How does a small helical binder cover a surface where aromatic rings lie among acidic side chains? Burying rings is usually favorable, while taking water away from charges has a cost. This site on an SMI1/KNR4 family protein from Flavobacteriales presents both.

Target sequence: MNHGEINKEVTERLKQIYAPYFDSEYLDQNLEVPRIYTDNVQKLDVGDLYSLSRALSNTESWTKMFDDEFLERRDANQLTKNDKLFLVIGEWGSHHEFLLCCDKSSEDFAKIFDFNDAHPWCGHHNEVEWADFREFLKEDFKIDLE

Starting minibinder, 64 residues: MFDEIEERISDLYRDLRDLRKAASKELGPDEYSAAREIFKALRDVIYRLHVSFLELRDRYRRRQ

The predicted pose of the binder on its target:
Amino acid sequence: MNHGEINKEVTERLKQIYAPYFDSEYLDQNLEVPRIYTDNVQKLDVGDLYSLSRALSNTESWTKMFDDEFLERRDANQLTKNDKLFLVIGEWGSHHEFLLCCDKSSEDFAKIFDFNDAHPWCGHHNEVEWADFREFLKEDFKIDLE
Amino acid sequence: MFDEIEERISDLYRDLRDLRKAASKELGPDEYSAAREIFKALRDVIYRLHVSFLELRDRYRRRQ
């Protein structure tokens, strides 16, 4: 598959993961996995970053593990920007995840977040963020995409 | 109390992240790569401390 086809497949898989929790219209309008990530991650040899398949698998596991907490906050109208449409793209030791914001309606779209022991749906504040995958690789891994 | 101790543990996580960010700006690639592994190991120690504290808190609350 070419990069555009890979990105579309990953985006559709991520929509399926979030389908139990969000309106289909919202997902169709707003969920997009940034191309800079899907076009580049598979050709990198960085042990702290997941393959696309592992990123999707990890994201599904995390959403299922904590879905009760998410549903309670949704039903109470207490969702925050940190409750929306991320992809878990890697880890830095135990219980420390890198999150990619895939919500086009968010001011944080395409940003990478570093959560210390973060639950993706618990509303915790981001402790570190990078503007996009290029900046993330340059700053935290010293890799220049070119 | 337990809330205050948990806040102190949260401060340790934040301080470590701040050190990693500073090291990223100040060190060359090889030095940063080595420092990053040290910070990862230290973060794992803080995590184990955190889990131990939560277990102690839960045992104390069950006795009440």

All structures and binding effects here are computed rather than measured, and may be mistaken. Each step alters the baseline, the best design so far.

Problem: Binder K21, on helix 1, grazes the target around E129. On helix 2, R36 forms salt bridges with target D48 and D140 and rests against W92 and F141. What does K21Y+R36L do?

Solution: Predicted binding is much weaker, with no reliable placement of the binder, so the starting design stays. Leucine cannot pair with either acid, a likely cause, although the tyrosine may also contribute.

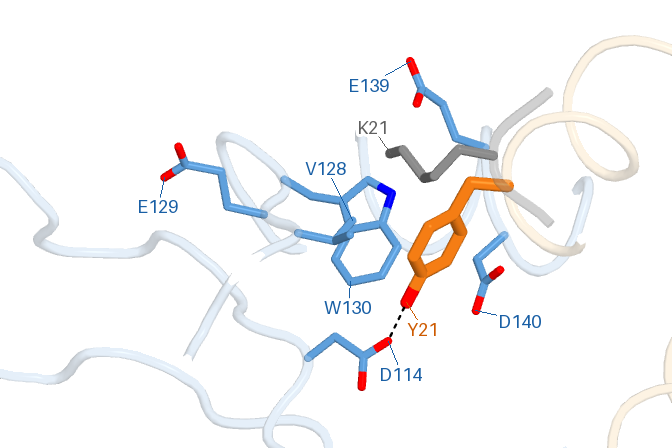
K21Y near target E129, W130 and E139, with the old side chain gray, the new one orange and target residues blue. Each close-up shows one of several predicted models, with close polar atoms joined by dashes; the text goes by what most predictions agree on, which may be fewer bonds.

Problem: Binder Y13 leans on target N116, while binder K40 pairs with target D48 and lies against W92 and G93. How does Y13M+K40E fare?

Solution: It comes out behind in the prediction and is dropped. The bound arrangement is uncertain, but glutamate beside target D48 would plausibly turn attraction into repulsion. The methionine's share is unknown.

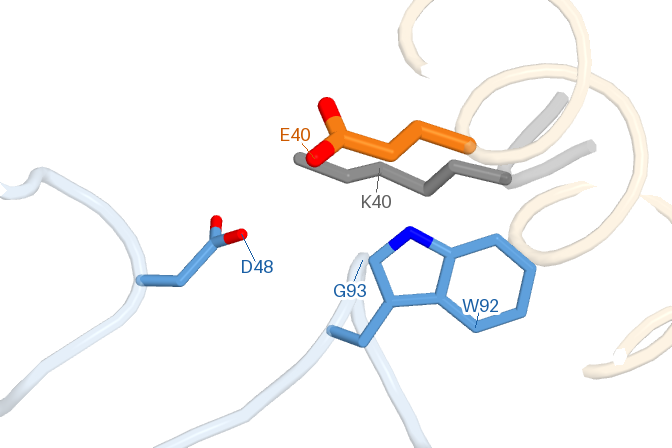
K40E beside target D48, W92 and G93.

Problem: On helix 1, binder R17 touches target E127 and forms a salt bridge with it. What follows from R17I?

Solution: A predicted gain makes this the baseline. I17 settles against target H96, binder Y32 adds a hydrogen bond to the target's D140 backbone, and binder H50 meets target H119, though binder R36 loses its packing on target W92. The new contacts apparently outweigh the lost ones.

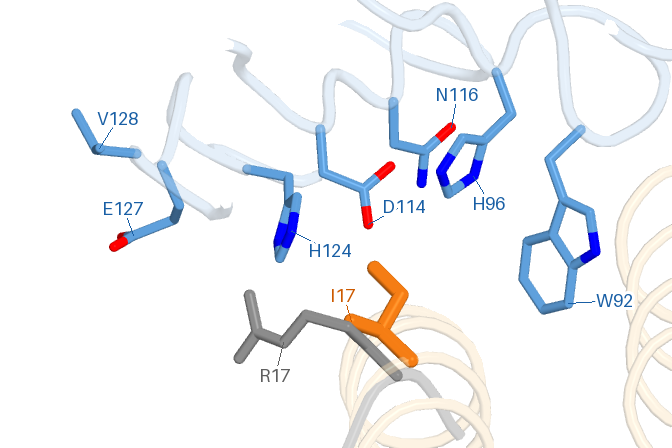
R17I among target W92, H96, D114 and E127.

Problem: Binder K21 now pairs with target E129. Binder E37 sits near the like charge of target D48, the salt-bridge partner of binder K40. What about K21S+E37L+K40V?

Solution: The predicted loss is large, no dependable complex emerges, and the baseline holds. Giving up both lysine salt bridges probably costs more than relieving the repulsion returns, but the changes cannot be judged separately.

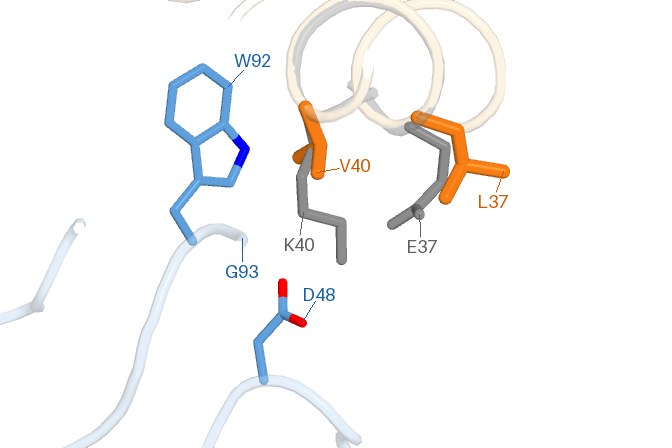
K40V+E37L near target D48, W92 and G93.

Problem: Binder R43, on helix 2, lies against target W92 and H96 and hydrogen-bonds to H96, N116 and the backbone of S94 and H95. What happens with R43M?

Solution: This is predicted to impair binding severely and is discarded. The binder has no convincing placement. Methionine is long and flexible but cannot donate hydrogen bonds from its side chain, suggesting that packing alone is insufficient here.

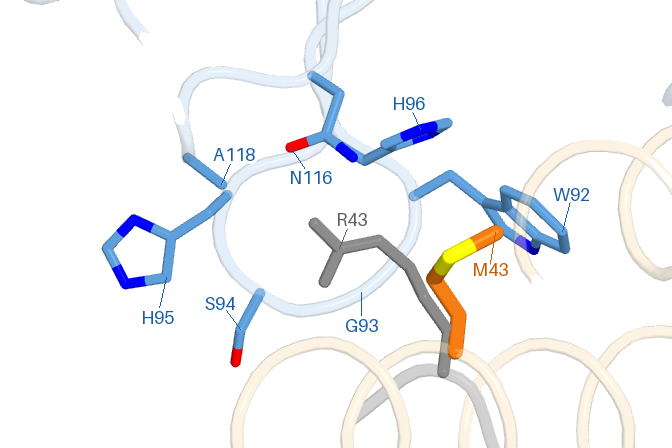
R43M with target W92, S94, H95, H96 and N116.

Problem: How does R43Q, which puts a neutral amide among those same target rings and hydrogen-bond partners, compare with the baseline?

Solution: Predicted binding is weaker, so arginine stays. Q43 keeps the packing on target W92 and H96 and the hydrogen bond to H96, but loses those to S94, H95 and N116. Retaining part of the network may explain why it suffers less than methionine.

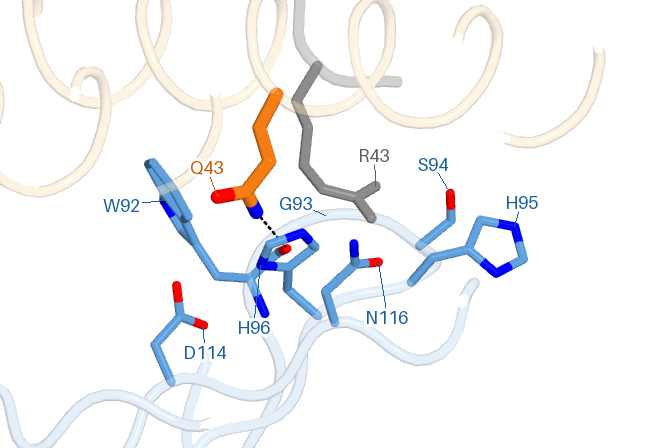
R43Q with target W92, S94, H95, H96 and N116.

Problem: Binder R20 and F39 meet target W92 from different helices, and R20 also bridges to target D114 and D140. What does R20K+F39L bring?

Solution: The pair comes out ahead in the prediction and is carried forward. Both new residues touch W92, and K20 keeps only the D140 salt bridge. Binder R36 regains its packing on W92 and adds a backbone hydrogen bond to it, while binder R14 pairs with target E127. Smaller side chains may let the helices settle around the tryptophan, though neither change is tested alone.

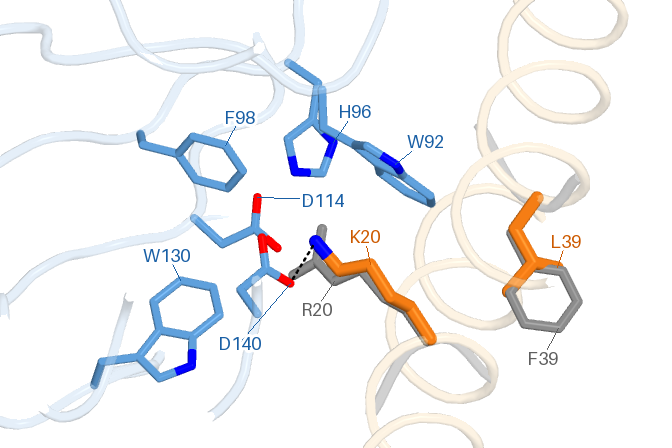
R20K+F39L around target W92, D114 and D140.

Problem: Binder P29, early in helix 2, rests against target K142. Does P29T matter?

Solution: Predicted binding is about the same, and proline remains. T29 only brushes K142. Binder S24 loses a hydrogen bond to that lysine while the backbone of binder L27 gains one, so the differences may cancel.

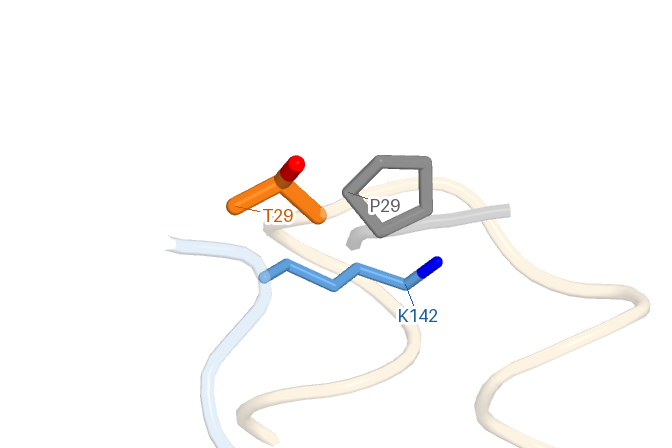
P29T beside target K142.

Problem: Binder S10 has no lasting target contact, and binder L54 skims target H119. Binder K20 touches target W92 and pairs with D140. What is the effect of S10H+K20I+L54T?

Solution: It falls far behind in the prediction, without a trustworthy bound structure, and is set aside. Removing the positive charge beside target D140 is a plausible cause, but the other changes could share the blame.

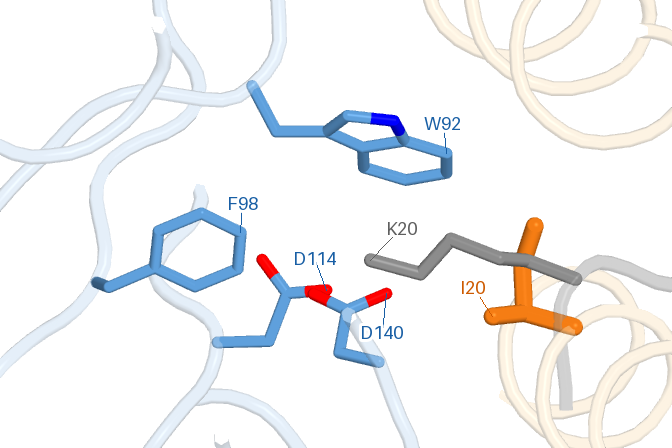
K20I among target W92, F98, D114 and D140.

Problem: Along binder helix 1, S10 lacks a steady partner, Y13 touches target N116, and S24 hydrogen-bonds to target K142 and the E139 backbone. Where does S10Y+Y13F+S24N lead?

Solution: To a predicted loss, leaving the baseline in place. Y10 finds no steady partner, F13 hardly reaches N116, and N24 keeps serine's bonds while adding one to the target's K138 backbone. Binder I17 leaves target H96, and binder Y32 loses a hydrogen bond to target D140. These scattered losses may outweigh the additions.

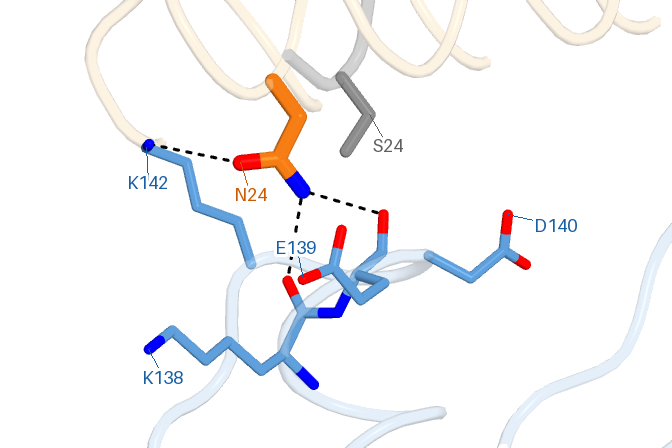
S24N near target K138, E139, D140 and K142.

Problem: With binder S10 still unengaged and binder I17 against target H96, what does S10Y+I17K do?

Solution: The prediction is essentially level, so neither change is kept. Y10 now touches and hydrogen-bonds to target H119, while K17 lies against target D114 and pairs with E129. These contacts may simply compensate for the lost isoleucine packing.

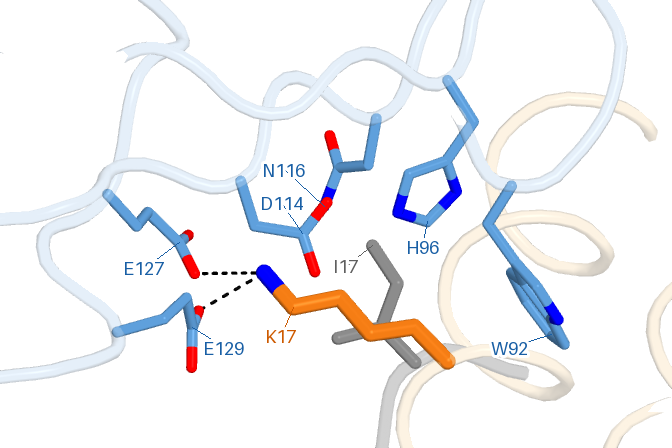
I17K among target H96, D114, E127 and E129.

Problem: Binder I17 and R43 both touch target H96, and R43 also bonds to it and to target S94, H95 and N116. How does I17R+R43H perform?

Solution: Predicted binding hardly moves, and the baseline stands. R17 forms salt bridges with target E127 and E129. H43 fits against target G93, S94 and H96 and hydrogen-bonds to H96 and N116. Histidine may fill much of arginine's polar role, or R17 may be masking a cost.

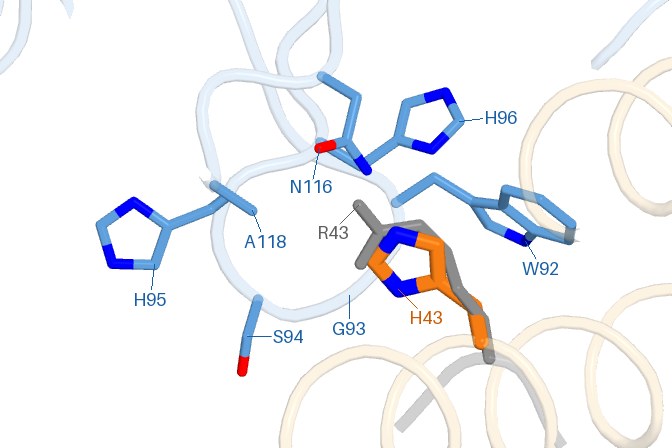
R43H with target G93, S94, H96 and N116.

Problem: Binder Y32, on helix 2, lies across target D140 and K142 and hydrogen-bonds to the side chain and backbone of D140. What happens when Y32F removes its hydroxyl?

Solution: There is no clear predicted difference, and the change is not adopted. F32 loses the hydrogen bonds but keeps the packing, suggesting that the ring supplies most of this position's value.

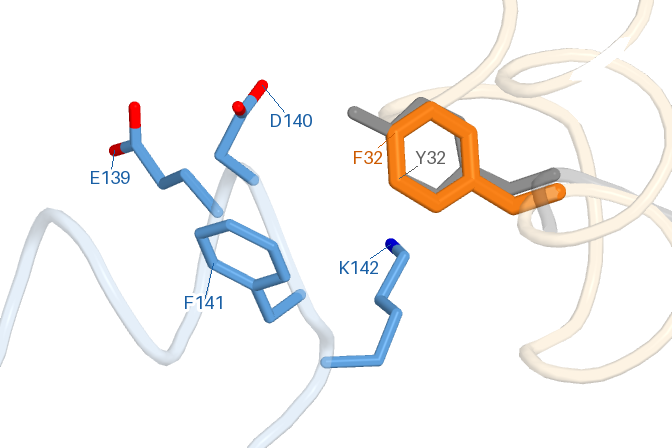
Y32F beside target D140, F141 and K142.

Problem: Binder L54, late in helix 2, makes only glancing contact with target H119. What comes of L54I?

Solution: The two designs roughly tie in the prediction, so leucine stays. I54 sits more fully against H119, but binder P29 loses its packing on target K142. This peripheral contact seems to offer little net benefit.

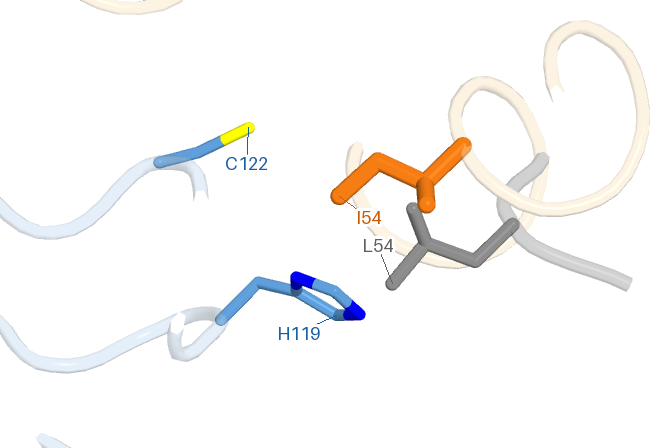
L54I near target H119 and C122.

Problem: Binder K40 pairs with target D48 and touches W92 and G93. Binder Y47 covers target S94, H95 and A118 and hydrogen-bonds to H95. How does K40R+Y47Q turn out?

Solution: It is predicted to impair binding and is dropped. R40 keeps D48 and W92 but loses G93, and Q47 retains only packing on H95. Losing the broad aromatic contact with this target loop is a likely reason, though the bulkier arginine may also matter.

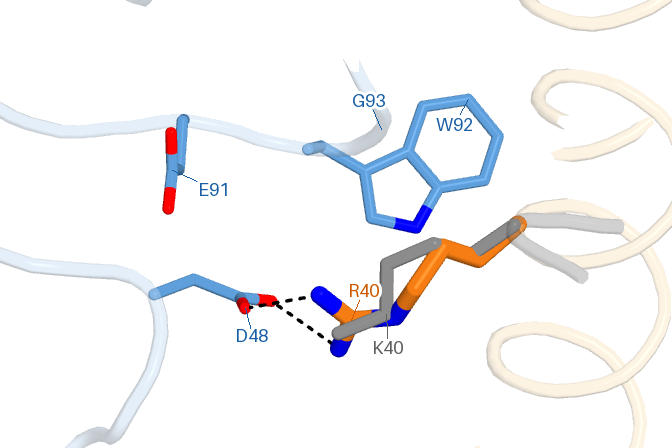
K40R beside target D48, W92 and G93.

Problem: On binder helix 2, Y32 contacts target D140 and K142, S33 has no consistent partner, and D44 hydrogen-bonds to the target's S94 backbone. What results from Y32F+S33L+D44N?

Solution: Predicted binding is stronger, and all three changes are kept. F32 retains the ring packing, L33 reaches target F141 and K142, and N44 preserves the S94 bond. Since Y32F alone is neutral, the gain probably involves the added hydrophobic contact, the removal of a negative charge facing an acidic target, or both.

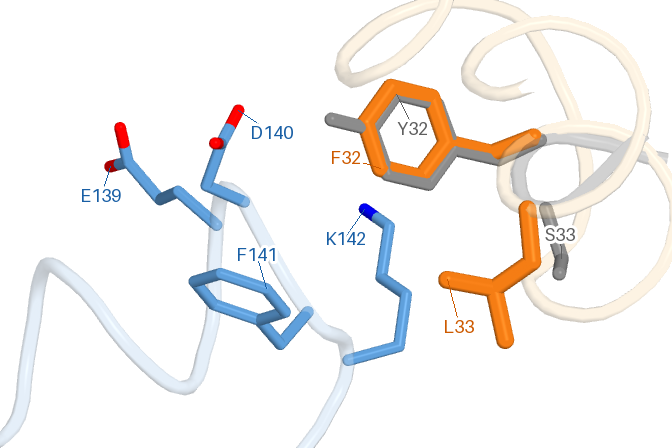
Y32F+S33L with target D140, F141 and K142.

The best design overall carries R17I+R20K+Y32F+S33L+F39L+D44N. It comes out far ahead of the start in the prediction, with a confidently modelled interface.

Final sequence: MFDEIEERISDLYRDLIDLKKAASKELGPDEFLAAREILKALRNVIYRLHVSFLELRDRYRRRQ

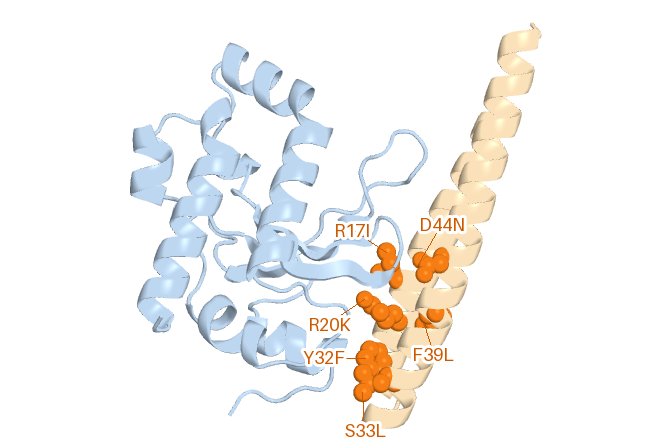
The final complex, with the target pale blue, the binder pale orange and side chains that differ from the start as orange spheres.

The predictions favor a binder that surrounds target W92 while pairing with the neighboring acids. Binder K20, R36 and K40 do both, laying their chains against the ring and offering positive charges to target D48 or D140, with binder L39 adding nonpolar packing. Binder position 43 favors a hydrogen-bonding side chain, with arginine best supported, and Y47 extends the contact along the target's S94 and H95 loop.

Around that core, the favored binder has isoleucine at 17, although positive residues tie when combined with other changes. It also has an aromatic ring at 32, leucine at 33 near target F141 and K142, and a neutral amide at 44. The changes tried alone at 29 and 54 make little difference. The clearest thing to avoid is a nonpolar replacement at 43. Combinations that strip positive charge from 20, 36 or 40, or remove the ring at 47, are also predicted to weaken binding.